User: The target is a DUF3077 domain-containing protein from Pseudomonas, with this sequence: MEQSDIEKSLIALAEQELDCITLTGQEGRSEAALQHYHAVMTLVRLTEFDNSGLSISAAQVLQRIGVDAAKAATEIGQ

The starting binder is an antibody Fv: VH: EVQLLESGGGLVQPGGSLRLSCAASGFTINDYWMAWVRQAPGKGLEWVSLLQQGTNYTYYADSVKGRFTISRDNSKNTLFLQMNRLRVEDTAVYFCVRSDIELWFALDLWGRGTLVTVSS VL: DIQMTQSPSTLSASVGDRVTMTCRASQTVKDYLAWYQQKPGKAPKLLIYQASSLQSGIPSRFSGSGSGTEFTLTISSLQPDDVATYYCQQQYYDVTFGLGTKVEIK

Co-folded model of the target and the binder:
């Protein structure tokens, strides 16, 4: 139960940062958009450990958010 | 060309053990989340176990936790399911399945299945 | 624990009919929903991923819609080859399948 609430917060944070990549990119703020991209990818790196302790949901949703962030990042000034 | 082929099913008594194998060809199993999904005769689909892409982190359905072990051998490109303390309710066709992150983890490649029958 | 409810459990229609079936999740699964077709004695086949994206090689008469908790699979013009059981499946929390909708020709 406590682990589920922490994971919900991690996913929500990753989703907010992902949305910010797009929003700041549309505003022409490439530097801010890249900072949001790096924030997403820092959270996604939690899934790379054999001992992560993450639920199926957290591991998969974070990884999917990372794919979406990478796609959004390729659109920043490139 | 891309396929999964299960083997190792058969008839076993309650309390017995069985090891399922799944040979993958045309892709590298370590690059995907891999799963076992089962279907009891005349019933729906039930996930059994997941093995996380690129790691040794594993997940199990509550009904099999502590009795089943998923693993892979990357040198043989083969997924395994070790089933111990088998029960009659474990009787099912067992499918080896690939989950693809690019498809929102949809189960895009299925083997033909191998039948496990647990009966006296 | 998430519940996936499919309706109807059985659906009878004529060749050429528009066929609609639904899948309801007990809590939001966002768009992490897939649809599968299974014929007797065969493995399931992926039809739709991400709620509405058509898998490669699947006929365009199949379509998916919805998000969150309510999802629909539609066959625009039912063909004899579409007689099968259809499963929805979410992968936002864990791996949960619905109980299936069996489609028959009248």
């Amino acid at each position: 139960m406590e682990q589920s609430d922490i994971e919900k917060s991690l996913i929500a944070l990753a989703e907010q940062e992902l949305d910010c990549i797009t929003l700041t990119g549309q505003e022409g703020r490439s530097e801010a958009a890249l900072q949001h991209y790096h924030a997403v990818m820092t959270l996604v790196r939690l899934t790379e450990f054999d001992n992560s302790g993450l639920s199926i949901s957290a591991a998969q949703v974070l990884q999917r958010i990372g794919v979406d962030a990478a796609k959004a990042a390729t659109e920043i000034g490139q | 060309e891309v396929q999964l082929l299960e083997s190792g099913g058969g008839l076993v008594q309650p309390g017995g053990s069985l090891r399922l194998s799944c040979a993958a060809s045309g892709f590298t199993i370590n690059d995907y989340w891999m799963a076992w999904v089962r279907q009891a005769p005349g019933k729906g689909l039930e996930w059994v176990s997941l093995l996380q892409q690129g790691t040794n982190y594993t997940y199990y359905a509550d009904s099999v936790k502590g009795r089943f072990t998923i693993s892979r051998d990357n040198s043989k490109n083969t997924l395994f399911l070790q089933m111990n303390r088998l029960r009659v309710e474990d009787t099912a066709v067992y499918f080896c399945v690939r989950s693809d992150i690019e498809l929102w983890f949809a189960l895009d490649l299925w083997g033909r299945g191998t039948l496990v029958t647990v009966s006296s | 624990d998430i519940q996936m409810t499919q309706s109807p459990s059985t659906l009878s229609a004529s060749v050429g009919d528009r066929v609609t079936m639904t899948c309801r999740a007990s809590q939001t699964v966002k768009d992490y929903l897939a649809w599968y077709q299974q014929k007797p004695g065969k493995a399931p086949k992926l039809l739709i991923y991400q709620a509405s994206s058509l898998q490669s090689g699947i006929p365009s008469r199949f379509s998916g819609s919805g998000s969150g908790t309510e999802f629909t699979l539609t066959i625009s013009s039912l063909q004899p080859d579409d007689v099968a059981t259809y499963y929805c499946q979410q992968q936002y929390y864990d791996v949960t399948f619905g109980l299936g909708t069996k489609v028959e020709i009248k």

Where does it sit on the target?

Expert: It lies over the target helix carrying I56, Q60 and R64, and the neighbouring loop around D50. All structures and outcomes here are computed, and none is confirmed by experiment. Numbering runs sequentially along each chain, and the best design so far is called the parent.

User: What happens in the first round, with heavy F105T + light Y32Q?

Expert: Heavy F105 rests against target Q60, and light Y32 against target V61 and R64. The pair ranks worse, so the parent stays. Threonine still reaches Q60, but glutamine finds no steady partner, and other light-chain contacts disappear. The rings probably cover the helix better, though neither mutation can be blamed alone.

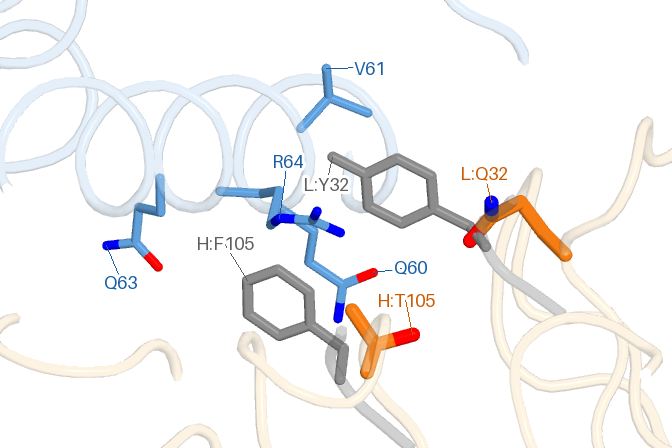
Heavy F105T + light Y32Q near target Q60, V61, Q63 and R64, with old side chains gray, new ones orange and target residues blue. Each close-up shows one of several predicted models, with close polar atoms joined by dashes; the discussion ignores those that don't recur across predictions.

User: What about light V95R?

Expert: This CDR-L3 valine has no consistent contact with the target. The mutation is predicted to improve binding and is carried forward. Arginine hydrogen-bonds to target Q60, as does the light Q91 backbone, while light Y92 bonds to target Q3. A long polar side chain seems to bridge a gap that valine cannot.

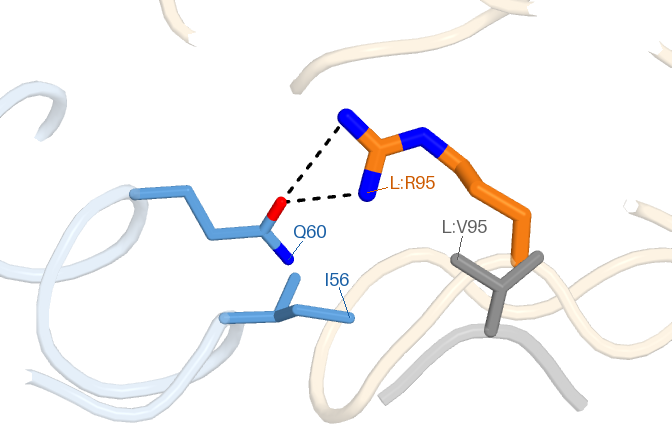
Light V95R with target I56 and Q60.

User: And heavy L50M + light Y93K?

Expert: Heavy L50 leans on target I56, while light Y93 grazes the target's N-terminus and helix. This variant is less likely to bind, by the model, and is dropped. Methionine keeps I56 and lysine meets target S57, but the new bonds from light Q91 and Y92 vanish. CDR-L3 may be unsettled, by either mutation or both.

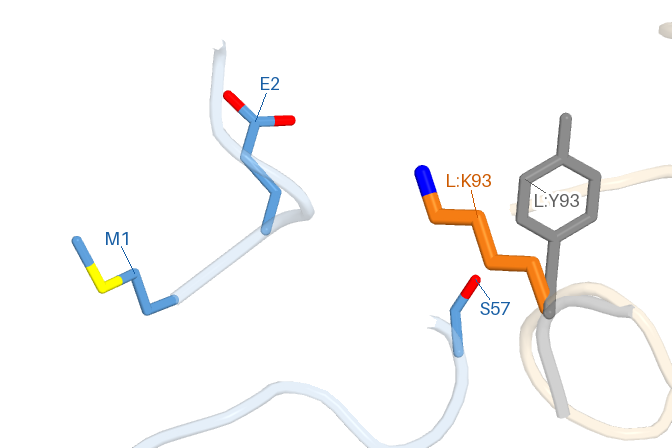
Light Y93K beside target M1, E2 and S57.

User: How does heavy I101L fare?

Expert: This CDR-H3 isoleucine lies against target Q63, R64 and V67, with a backbone hydrogen bond to R64. The variant ranks about the same, and the parent stays. Leucine preserves those contacts, suggesting that either branched hydrophobic shape fits.

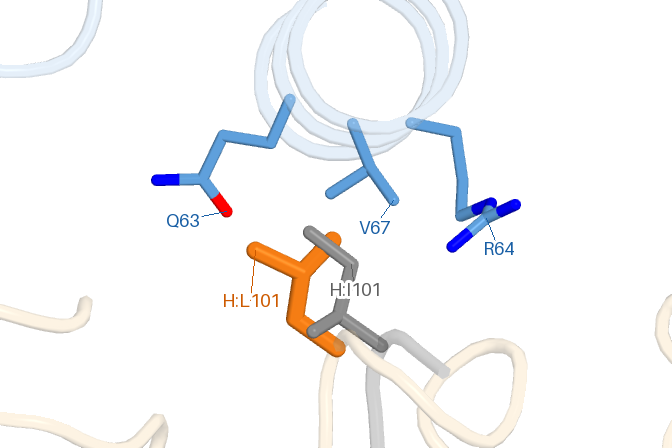
Heavy I101L with target Q63, R64 and V67.

User: What does heavy Y59L do?

Expert: In CDR-H2, this tyrosine touches target S55 and I56 and hydrogen-bonds to the target L54 backbone. The variant is expected to be a much weaker binder and is discarded. Leucine contacts target M1 and I56 without that bond, and heavy Y57 shifts away from target D50. A broad, flat ring may be what seats CDR-H2 here.

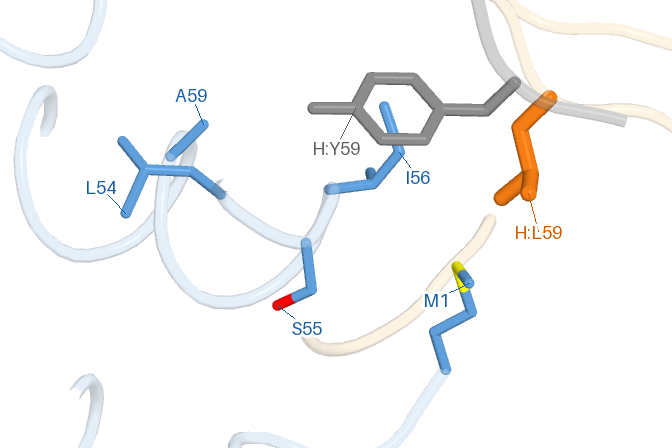
Heavy Y59L among target M1, L54, S55, I56 and A59.

User: And heavy W104F?

Expert: The CDR-H3 tryptophan lies against target R64. Predicted binding hardly changes, so the parent is retained. Phenylalanine makes the same contact, and a smaller aromatic face appears sufficient for this arginine.

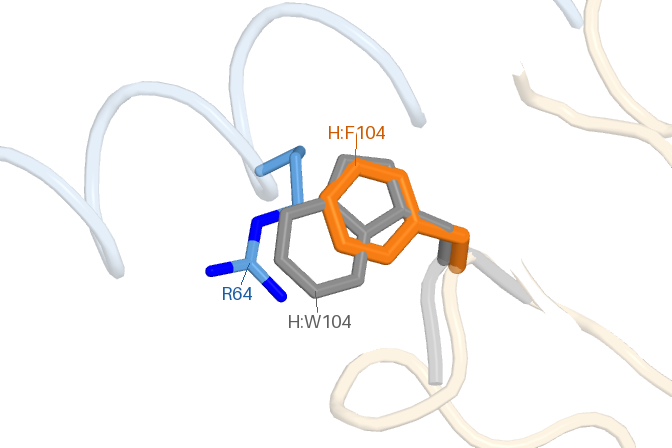
Heavy W104F beside target R64.

User: What about heavy E102P?

Expert: This CDR-H3 glutamate forms a salt bridge with target K71. The mutation is predicted to impair binding severely and is dropped. Proline only brushes target R64, and heavy I101 loses its backbone bond to R64 and its contact with target V67. Besides removing the charge pair, proline's constrained backbone probably distorts the loop.

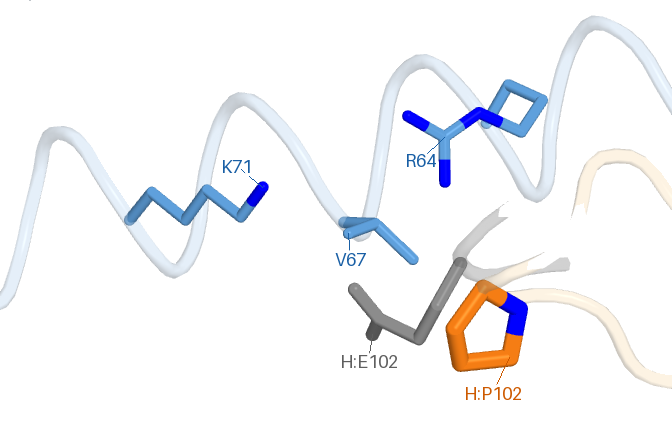
Heavy E102P with target R64, V67 and K71.

User: How does light Y93I do?

Expert: The tyrosine skims target M1, E2, I56, S57 and Q60. Isoleucine ranks worse, leaving the parent in place. It settles against M1, while heavy Y57 loses a bond to the target G53 backbone. The ring may fill this space better than its faint contacts suggest.

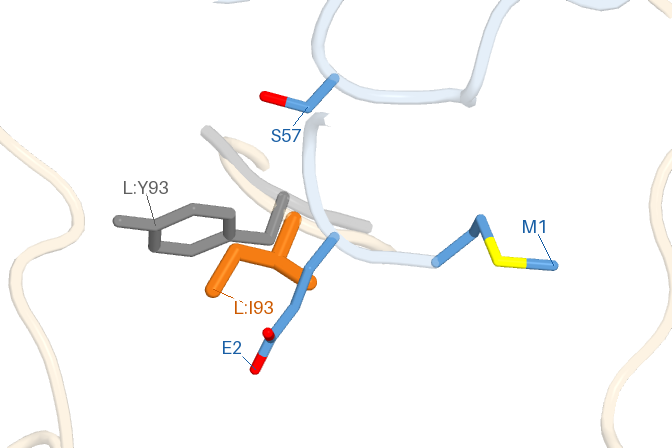
Light Y93I near target M1, E2 and S57.

User: And heavy Y57R?

Expert: This CDR-H2 tyrosine rests on target D50, N51 and G53, bonding to the G53 backbone. With arginine the design is expected to be a stronger binder, and it becomes the parent. The new residue still touches D50 and G53, and hydrogen-bonds to target S52 and the L54 backbone. A flexible, positively charged donor likely suits this loop's aspartate and exposed oxygens.

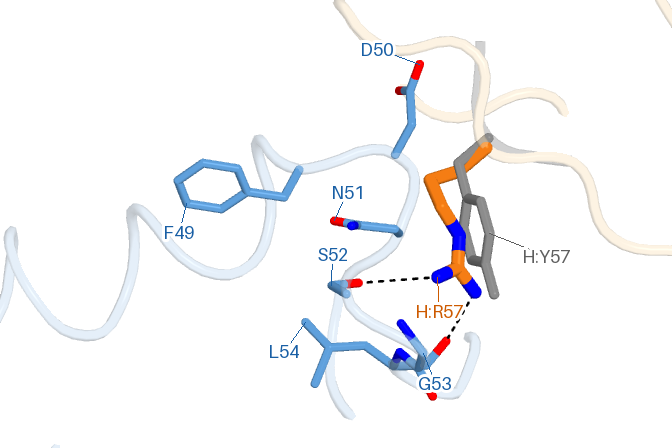
Heavy Y57R along target residues F49 to L54.

User: What happens with heavy W33M?

Expert: The CDR-H1 tryptophan covers target A59 and Q60 and hydrogen-bonds to target Q63. The variant is far less likely to bind, by the model, and is set aside. Its placement is too uncertain for new contacts to be described. Methionine has neither the rigid ring nor its NH donor, so an anchor is plausibly lost.

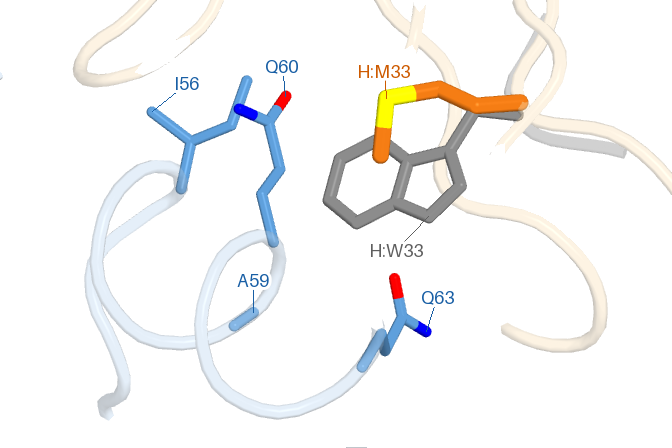
Heavy W33M with target I56, A59, Q60 and Q63.

User: What about heavy N56S?

Expert: This CDR-H2 asparagine bonds to target D50 through both backbone and side chain. The ranking is essentially unchanged, and asparagine stays. Serine keeps only the backbone bond, so the side-chain bond seems dispensable.

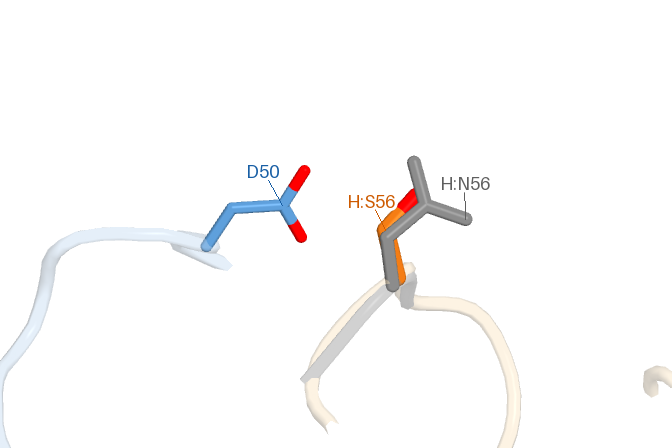
Heavy N56S beside target D50.

User: And light Y93D?

Expert: The parent's tyrosine still sits loosely by the target's N-terminus and helix. Aspartate is predicted to impair binding and is not kept. It touches target M1 and bonds to its backbone, but light K30, Y32 and Y92 lose their respective contacts with target E15, R64 and Q3. The ring may help position the light chain, which a local bond cannot make up for.

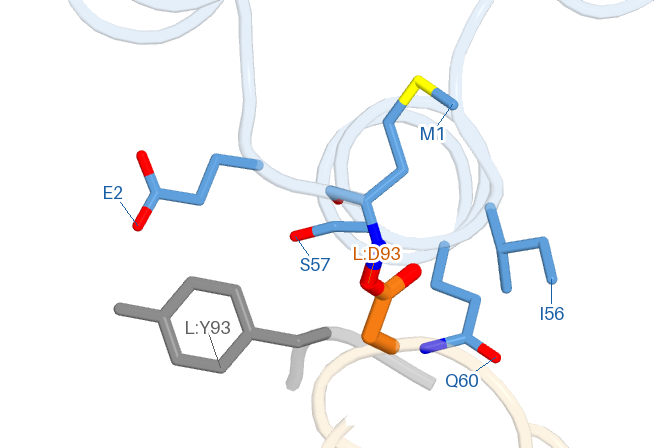
Light Y93D among target M1, E2, I56, S57 and Q60.

User: How does heavy I29L + light K30H fare?

Expert: Heavy I29, in CDR-H1, has no steady target partner, while light K30, in CDR-L1, forms a salt bridge with target E15. The pair ranks better and joins the parent. Neither new residue holds a target contact, and light Y92 loses backbone bonds to target S57 and Q60. The contacts do not explain the gain, and neither mutation can be credited alone.

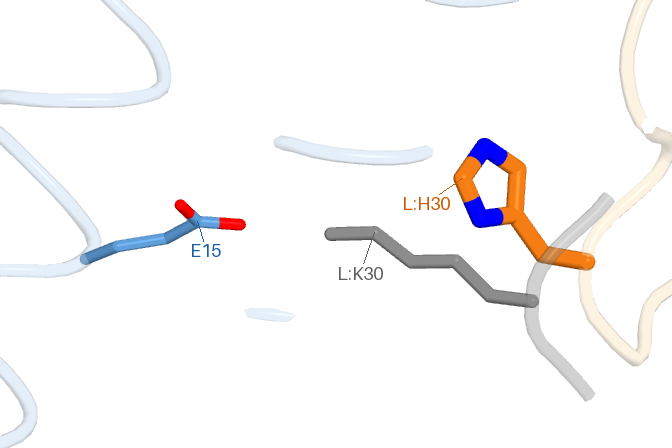
Light K30H with target E15.

User: What does heavy G54N do?

Expert: This CDR-H2 glycine just grazes target E48. By the model, the variant is more likely to bind, so it becomes the parent. Asparagine also only skims E48, and heavy R57 stops resting on target G53. No new contact accounts for the improvement.

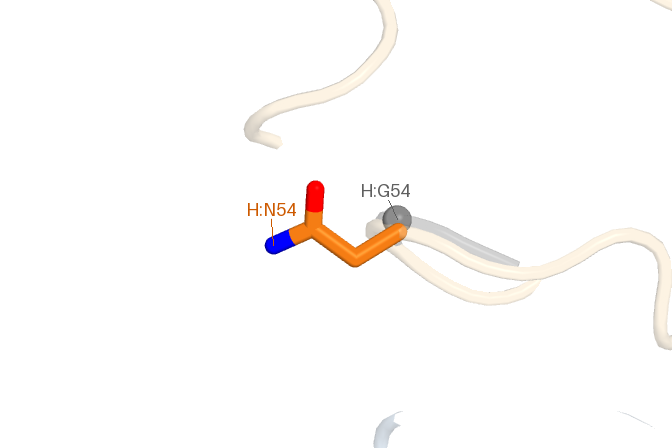
Heavy G54N, with no target residue near enough to be drawn.

User: And heavy N56H + heavy Y59F?

Expert: Heavy N56 touches and bonds to target D50, while heavy Y59 now only lies against target I56. Predicted binding is about level, and the parent stays. Both new residues keep those contacts, although heavy R57 loses bonds to target D50 and S52. Given the leucine result, the ring at heavy 59 probably matters more than its hydroxyl.

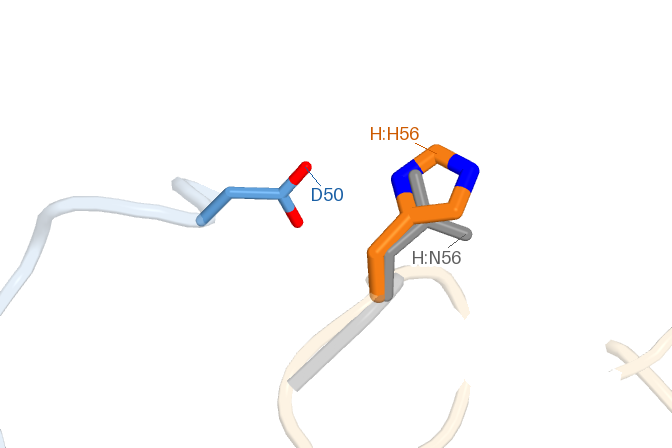
Heavy N56H beside target D50.

User: Which design is best overall?

Expert: It carries heavy I29L + G54N + Y57R and light K30H + V95R. It ranks far better than the start, and its interface is predicted with confidence. Its sequence is: VH: EVQLLESGGGLVQPGGSLRLSCAASGFTLNDYWMAWVRQAPGKGLEWVSLLQQNTNRTYYADSVKGRFTISRDNSKNTLFLQMNRLRVEDTAVYFCVRSDIELWFALDLWGRGTLVTVSS VL: DIQMTQSPSTLSASVGDRVTMTCRASQTVHDYLAWYQQKPGKAPKLLIYQASSLQSGIPSRFSGSGSGTEFTLTISSLQPDDVATYYCQQQYYDRTFGLGTKVEIK

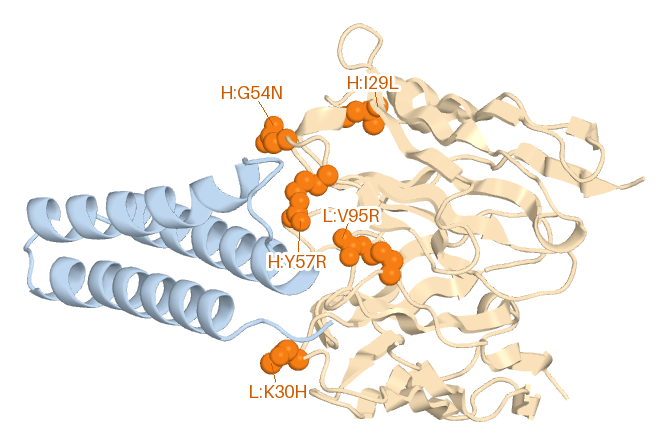
The whole final complex, with the target pale blue, the binder pale orange and side chains that differ from the start as orange spheres.

User: What does this target want from a binder?

Expert: Along the target helix, the predictions favor aromatic cover: tryptophan at heavy 33 over A59 and Q60, a ring at heavy 59 against I56, and either tryptophan or phenylalanine at heavy 104 against R64. Isoleucine or leucine serves at heavy 101. They also favor arginines that reach hydrogen-bond partners, at light 95 for target Q60 and at heavy 57 for the target's D50 loop. Heavy 56 is tolerant, apparently because its backbone does the work. Heavy N54 and the pairing of heavy L29 with light H30 are preferred for unclear reasons.

The predictions argue most strongly against methionine at heavy 33, leucine at heavy 59, and proline in place of heavy E102. They also discourage replacing light Y93, despite its modest contacts, or removing the rings of heavy F105 and light Y32 together.